# Fitting a minibinder to a glutaredoxin surface

The site on this glutaredoxin family protein from Planctomycetota posed a problem of mixed chemistry. Nonpolar proline, leucine and phenylalanine side chains shared the surface with an arginine-rich stretch, and burying such a surface takes water away from oily and charged groups alike. All structures and binding effects described here were computed, not measured.

Target sequence: MNKVTFFTKDCCPLCESAWFVVERLRGRLPFDVEKIDITDPGNRRWYAMYCNDIPVIHLNGREVFRHRVSERRLRELIESAEGGA

Starting binder, 72 residues: NPPPYKSEEERERLFVALVSISPELDELEESGDPERLRVFIRQLEPFVERYPEVQPVLDEAREVLRRAEAAQ

This is the structural model for those sequences.
């Protein structure tokens, strides 16, 4: 099962737009989603790395987007990962 | 605690602008309608100095607009 990790924080307009895209695609394709709030006390490393670049999206542990997400490209990446050998 | 935004109203306006442009970039790349993209670019431009995270979205939008205008 493909896993999308969505790095975000509260009060992040870019994050809200990108999340809308991820949720819309989830209605069409099966994949797991995990949200990580980079401001949580246990996430200092993520905050230091991404605080100026959120939202950041990983697919299966690899960064594939930052700042915004393309629904079309995300779909293609997920379909490629499912079909690839 | 709170993020370094100027005000809640400015943040809300930025959010609305970003919600409006992000899906349009995906669709306009296929449709090639530069008029809509120009409107959204103008809505985002005032925010770039205060919200540097907007710059990459604006850069992408301008690139898409350039391509659409060159193709027309």
């Amino acid at each position: 099962m493909n896993k999308v990790t969505f790095f975000t924080k509260d009060c992040c307009p870019l994050c809200e737009s990108a999340w809308f895209v991820v949720e819309r695609l989830r209605g069409r394709l099966p994949f797991d989603v995990e949200k990580i709030d980079i401001t949580d006390p246990g996430n200092r490393r993520w905050y230091a790395m991404y605080c100026n670049d959120i939202p950041v999206i990983h697919l299966n542990g690899r960064e594939v987007f930052r700042h915004r997400v393309s629904e079309r490209r995300l779909r293609e990446l997920i379909e490629s990962a499912e079909g690839g050998a | 605690n709170p993020p370094p935004y100027k005000s809640e109203e400015e943040r809300e306006r930025l959010f609305v602008a970003l919600v409006s442009i992000s899906p349009e970039l995906d669709e306009l790349e296929e449709s090639g309608d530069p008029e809509r993209l120009r409107v959204f670019i103008r809505q985002l431009e005032p925010f770039v100095e205060r919200y540097p995270e907007v710059q990459p979205v604006l850069d992408e939008a301008r690139e898409v607009l350039r391509r659409a205008e060159a193709a027309q």

Each candidate was made from the working design, the best found up to that point, and compared with it. Mutations always refer to the binder.

## 1. L25F and V57R

Binder L25, in helix 1, packed on target R68, while V57, in helix 3, grazed target L14, H67 and R68. Carrying both mutations, the binder formed a weaker predicted interaction and was set aside. No reliable binding arrangement emerged. Either added bulk or a positive charge near target R68 could have been responsible.

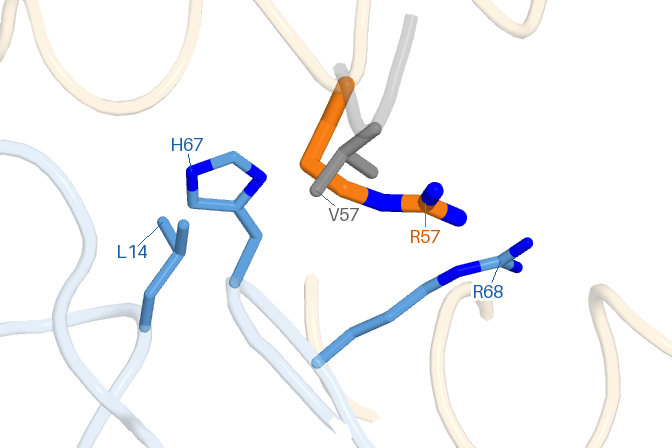
V57R beside target L14, H67 and R68, with the old side chain gray, the new one orange and target residues blue. The close-ups each come from a single predicted structure, whose polar contacts are dashed; the text follows the consensus of the predictions, so the two can differ.

## 2. Y5H

Binder Y5, in the N-terminal loop, brushed target C11, C12 and P13. With Y5H, predicted recognition deteriorated, so tyrosine stayed. Histidine kept no steady contact, perhaps because its smaller, more polar ring covered this patch less well.

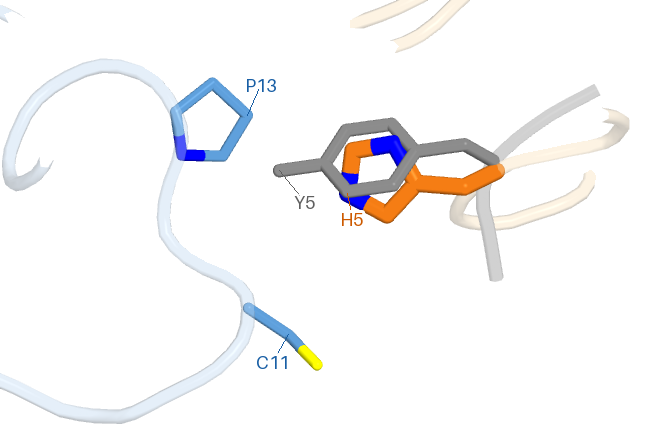
Y5H near target C11 and P13, with the old binder overlaid on the new pose.

## 3. L14M

Binder L14, in helix 1, rested on target P13. L14M probably undermined the modelled interaction and was not kept. Methionine touched the same proline, so the contacts offered no explanation.

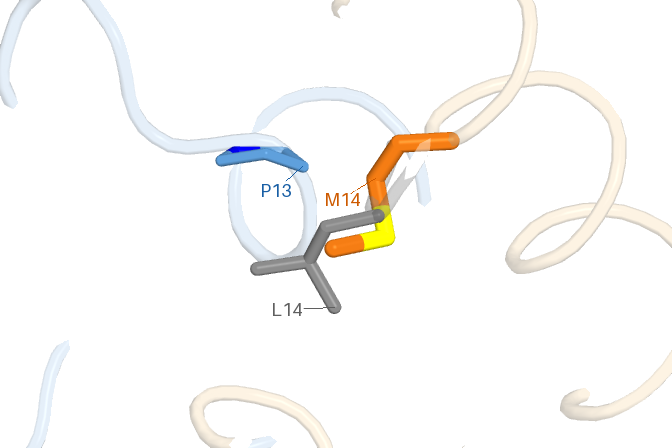
L14M beside target P13.

## 4. E60K

Binder E60, in helix 3, packed against target R68 and formed a salt bridge with it. E60K proved a heavy loser for predicted binding and was discarded. The complex could not be modelled with confidence, plausibly because lysine replaced attraction to the arginine with repulsion.

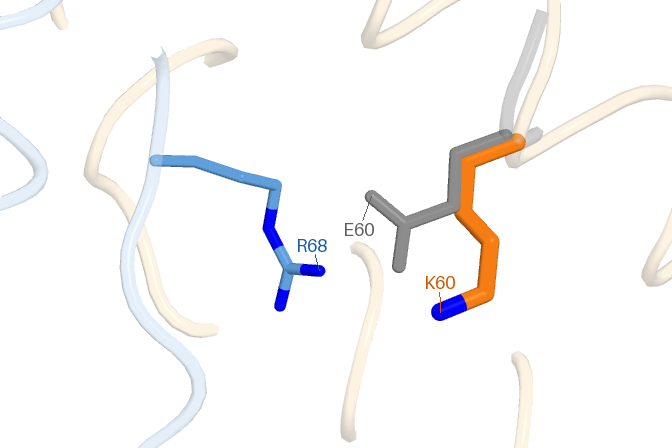
E60K and target R68, overlaid on the earlier pose.

## 5. R11D and P56R

Binder R11, in helix 1, had no steady partner, while P56, in helix 3, packed on target H67. The substitutions reduced predicted affinity and were dropped. Binder D11 made no lasting contact, R56 still met target H67, and binder S22 gained packing on target S17. These contacts did not account for the loss.

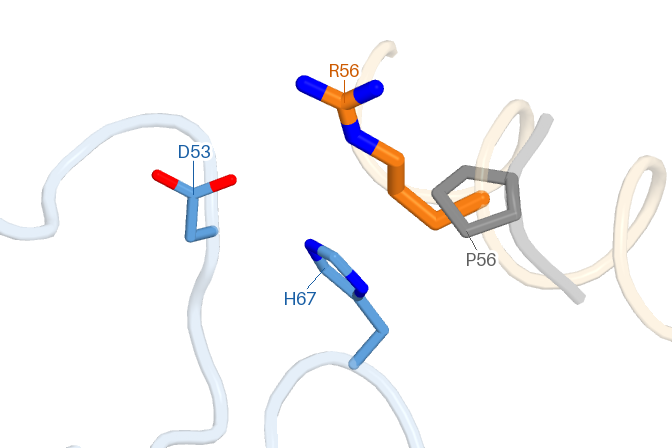
P56R beside target D53 and H67.

## 6. L18Q and V57A

Binder L18, in helix 1, lay on target P13 and L14, and V57 skimmed target L14, H67 and R68. Carrying L18Q and V57A, the binder formed a far weaker predicted interaction, and neither was retained. Its placement became uncertain. A polar amide on a nonpolar patch was a likely cost, although shortening valine may also have mattered.

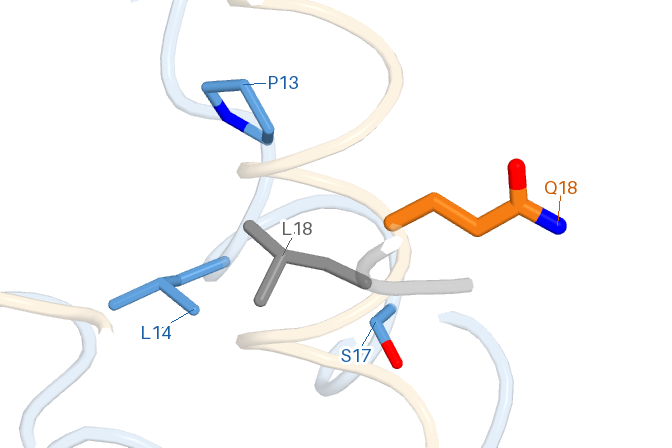
L18Q near target P13, L14 and S17, overlaid on the earlier pose.

## 7. E60Y

This candidate returned to binder E60, the salt-bridge partner of target R68. With E60Y, predicted recognition deteriorated sharply, so glutamate remained. Again no dependable pose was found. Since tyrosine is neutral, losing the carboxylate appeared costly even without introducing repulsion.

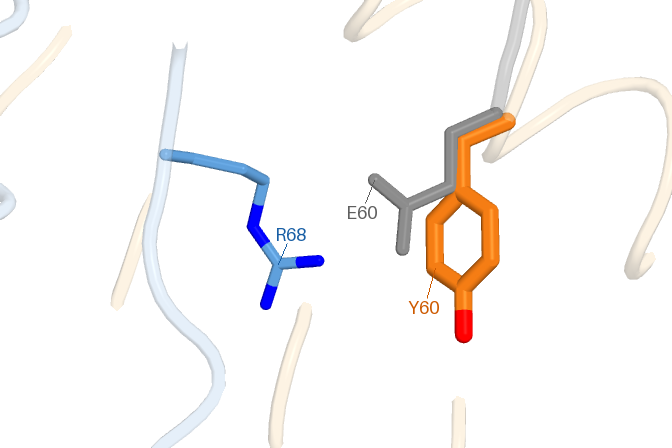
E60Y and target R68, overlaid on the earlier pose.

## 8. L18M and E60L

Binder L18 covered target P13 and L14, while E60 paired with target R68. Due to L18M and E60L, the modelled interaction was undermined, and both were rejected. Methionine packed only on target L14, and leucine scarcely reached R68. The missing salt bridge fitted the earlier results at position 60, but the lost proline contact could have contributed.

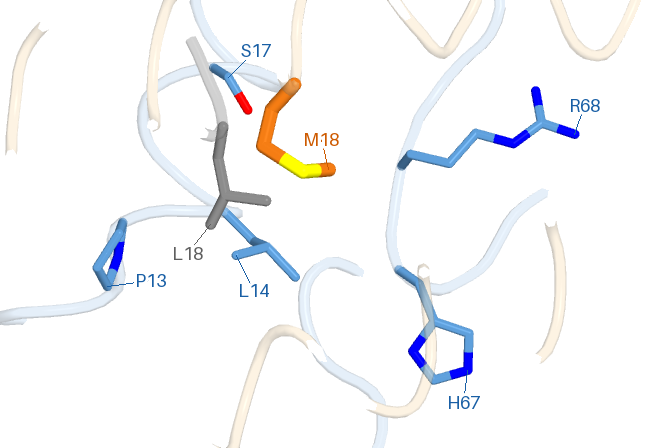
L18M among target P13, L14, S17, H67 and R68.

## 9. L25H

Binder L25, which leaned on target R68, was now changed alone. L25H was a loser for predicted binding and went no further. The binder had no convincing placement, suggesting that an aliphatic side chain suited the arginine's flank better than a polar ring.

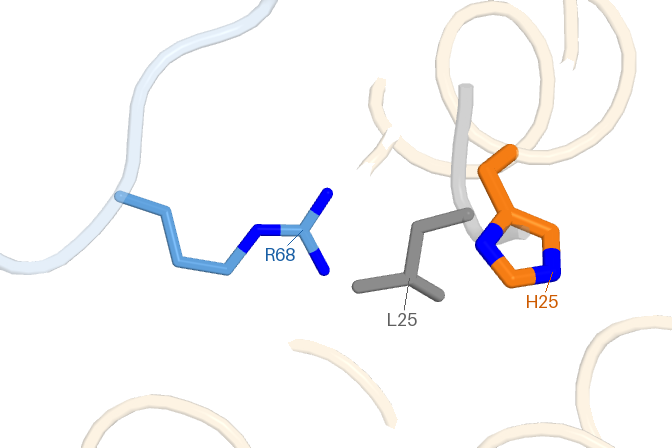
L25H beside target R68.

## 10. E53Q

Binder E53, in helix 3, packed on target L14. The E53Q substitution was roughly neutral for predicted affinity, and the working design stood. Glutamine hydrogen-bonded to the backbone of target I54 instead. The negative charge therefore seemed dispensable here.

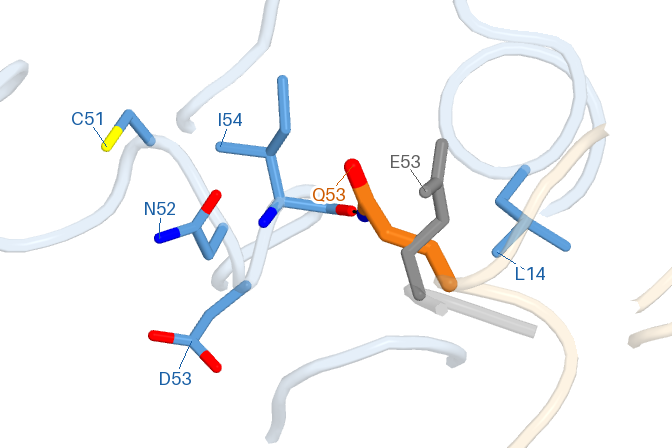
E53Q near target L14, N52, D53 and I54.

## 11. L25E and E30R

In helix 1, binder L25 packed on target R68 and E30 formed a salt bridge with target R72. Carrying L25E and E30R, the binder formed a weaker predicted interaction and was abandoned. The pose shifted, leaving binder E25 only grazing target R68 and S70, and R30 close to the like charge of target R72. Binder D26 switched its salt bridge from target R68 to R72, and binder P56 left target H67. Repulsion and lost packing were both plausible causes.

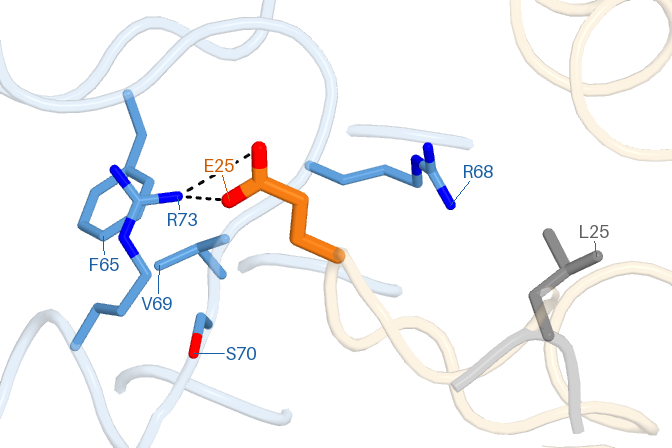
L25E near target R68, V69, S70 and R73, with the old binder overlaid on the new pose.

## 12. S22N

Binder S22, in helix 1, hydrogen-bonded to target R68. With S22N, predicted recognition improved, and this candidate became the working design. Asparagine made backbone hydrogen bonds involving target S17, R68 and V69, and packed on these residues as well as A18 and V21. Its larger amide apparently filled the space better while satisfying polar groups, even though binder D26 lost its packing on target S70 and neared the like-charged target E71.

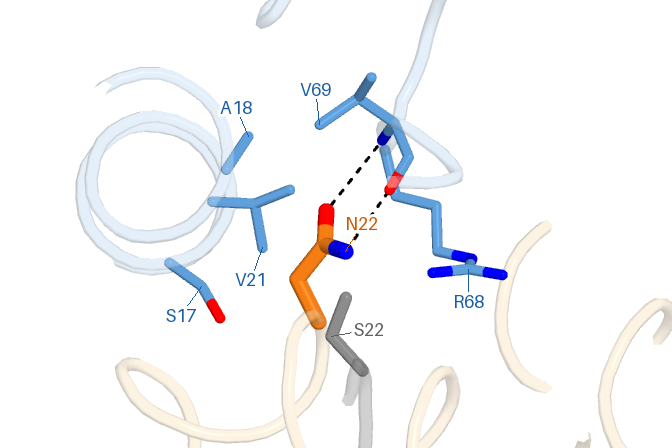
S22N among target S17, A18, V21, R68 and V69.

## 13. V19S

Binder V19, in helix 1, packed on target E16 and shared a backbone hydrogen bond with target S17. V19S left the modelled interaction essentially undisturbed and was not adopted. The hydrogen bond survived while the packing disappeared, implying that this packing had contributed little.

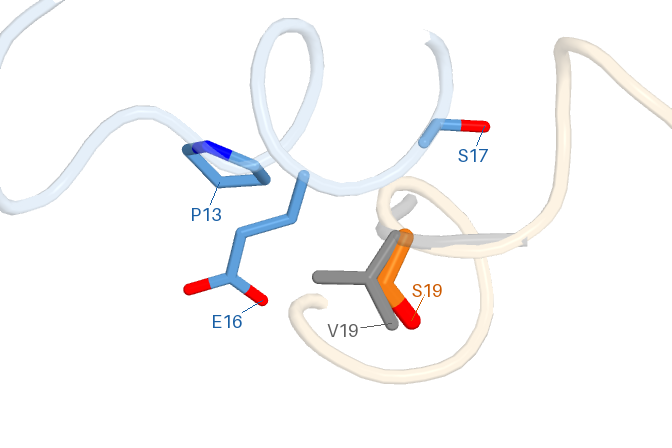
V19S near target P13, E16 and S17.

## 14. N22S and E53S

Binder N22 nestled among target S17, A18, V21, R68 and V69, whereas E53 now only brushed target L14, N52 and H67. The pair was a loser for predicted binding, so N22 and E53 stayed. Binder S22 kept the hydrogen bonds but lost packing on target A18, V21 and V69, and binder S53 bonded to the backbone of target N52. This was consistent with asparagine helping through its fit, although E53S confounded the comparison.

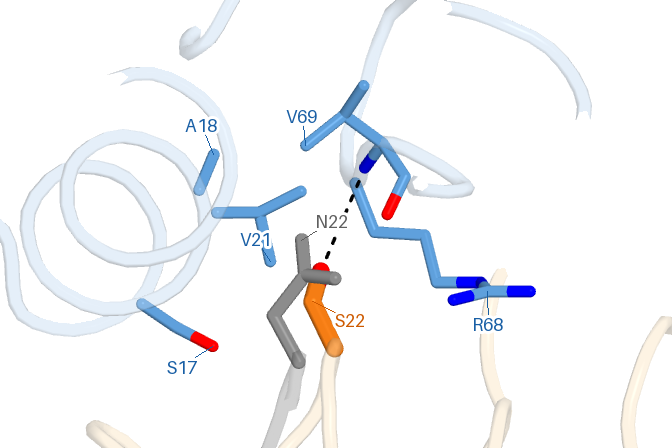
N22S among target S17, A18, V21, R68 and V69.

## 15. Y5W and P46R

Neither binder Y5 nor P46, in helix 2, held a steady target contact at this stage. The substitutions enhanced predicted affinity, and both entered the working design. Tryptophan just reached target C11, and arginine found no partner. The pose shifted, bringing binder L14 onto target P13 and binder F15 onto target S17 and F20, while binder V19 and N22 lost their backbone bonds with target S17. Better nonpolar packing may have explained the gain, but neither mutation could be credited alone.

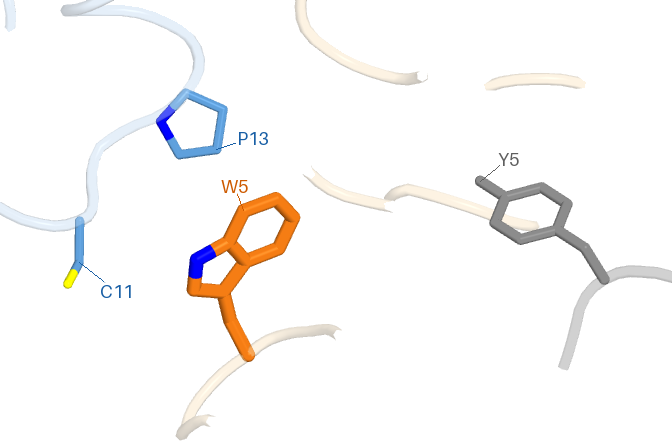
Y5W near target C11 and P13, with the old binder overlaid on the new pose.

## 16. E53M

Binder E53 lay in only glancing contact with target P13 and L14. Carrying E53M, the binder formed a stronger predicted interaction and became the working design. Methionine packed on target P13, and binder P3 and P4 settled on target C11 and P13, respectively. A nonpolar chain probably suited this patch better than glutamate, or the glutamine tried earlier.

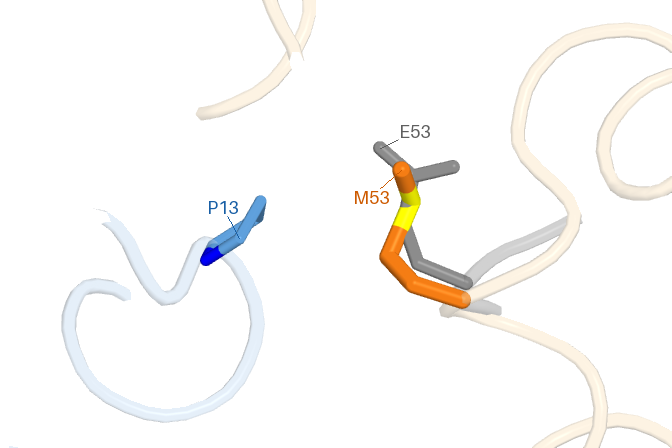
E53M beside target P13.

## 17. L14I and P23A

In helix 1, binder L14 packed on target P13, while P23 had no lasting contact. With L14I and P23A, predicted recognition improved, and both were carried forward. The contacts were unchanged and gave no reason. Isoleucine may have fitted the proline more closely, or alanine may have steadied the helix.

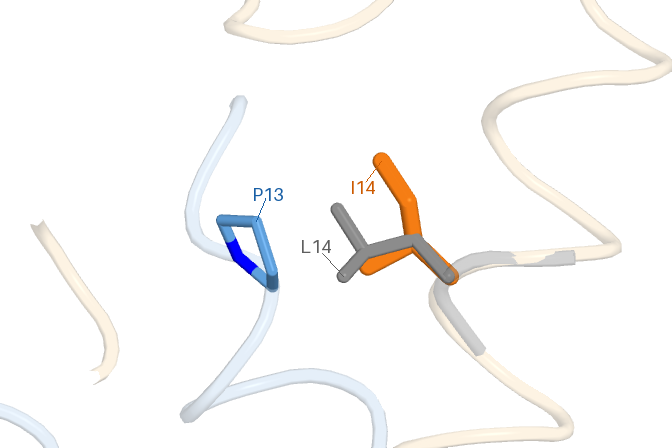
L14I beside target P13.

## 18. M53F and V54A

In helix 3, binder M53 packed on target P13 and V54 on target L14. These mutations left the modelled interaction about the same and were not kept. Phenylalanine covered both target residues while alanine lost contact, so the larger side chain may have compensated for the smaller. Binder E29 also replaced E30 as the salt-bridge partner of target R72.

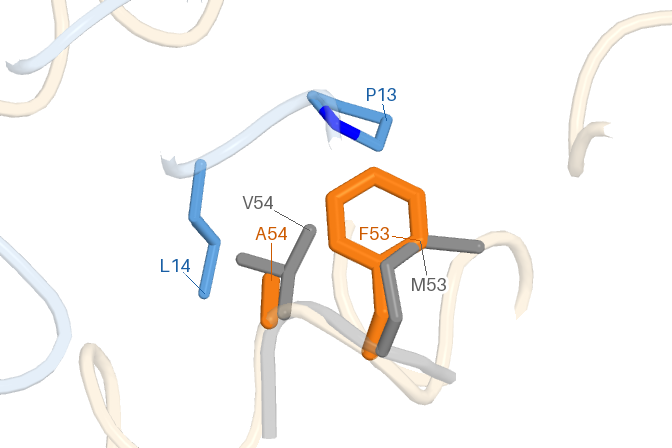
M53F and V54A beside target P13 and L14.

## The final design

Candidate 17 was the best overall, carrying Y5W, L14I, S22N, P23A, P46R and E53M. Its interface was confidently modelled, and its predicted binding was far better than that of the starting binder.

Final sequence: NPPPWKSEEERERIFVALVSINAELDELEESGDPERLRVFIRQLERFVERYPMVQPVLDEAREVLRRAEAAQ

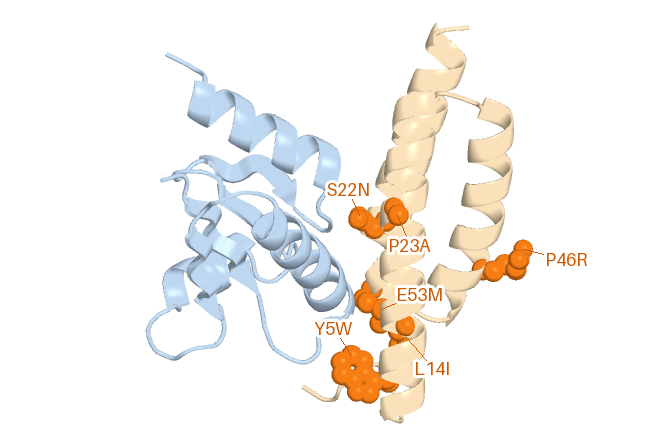
The final complex, with the target pale blue, the binder pale orange and side chains that differ from the start as orange spheres.

## What this target wants from a binder

The predictions favored nonpolar cover over target C11, P13 and L14, supplied by binder P3, P4, W5, I14, L18, M53 and V54, with binder F15 extending it to target F20. Methionine at binder position 53 was the one gain isolated on this patch.

Around target R68, they favored acidic partners and aliphatic support. Binder E60 had the clearest evidence, since every candidate replacing it fared worse. Binder D26 also paired with that arginine, L25 and V57 flanked it, and E30 paired with target R72. Between the two regions, binder position 22 favored asparagine, which offered both packing and hydrogen bonds to the target backbone.

The predictions argued against removing the acid at binder position 60 or putting histidine at 5 or 25. Less certainly, because the evidence came from paired mutations, they disfavored a polar residue at binder position 18 and positive charges at 30 or 57, near the target's arginines.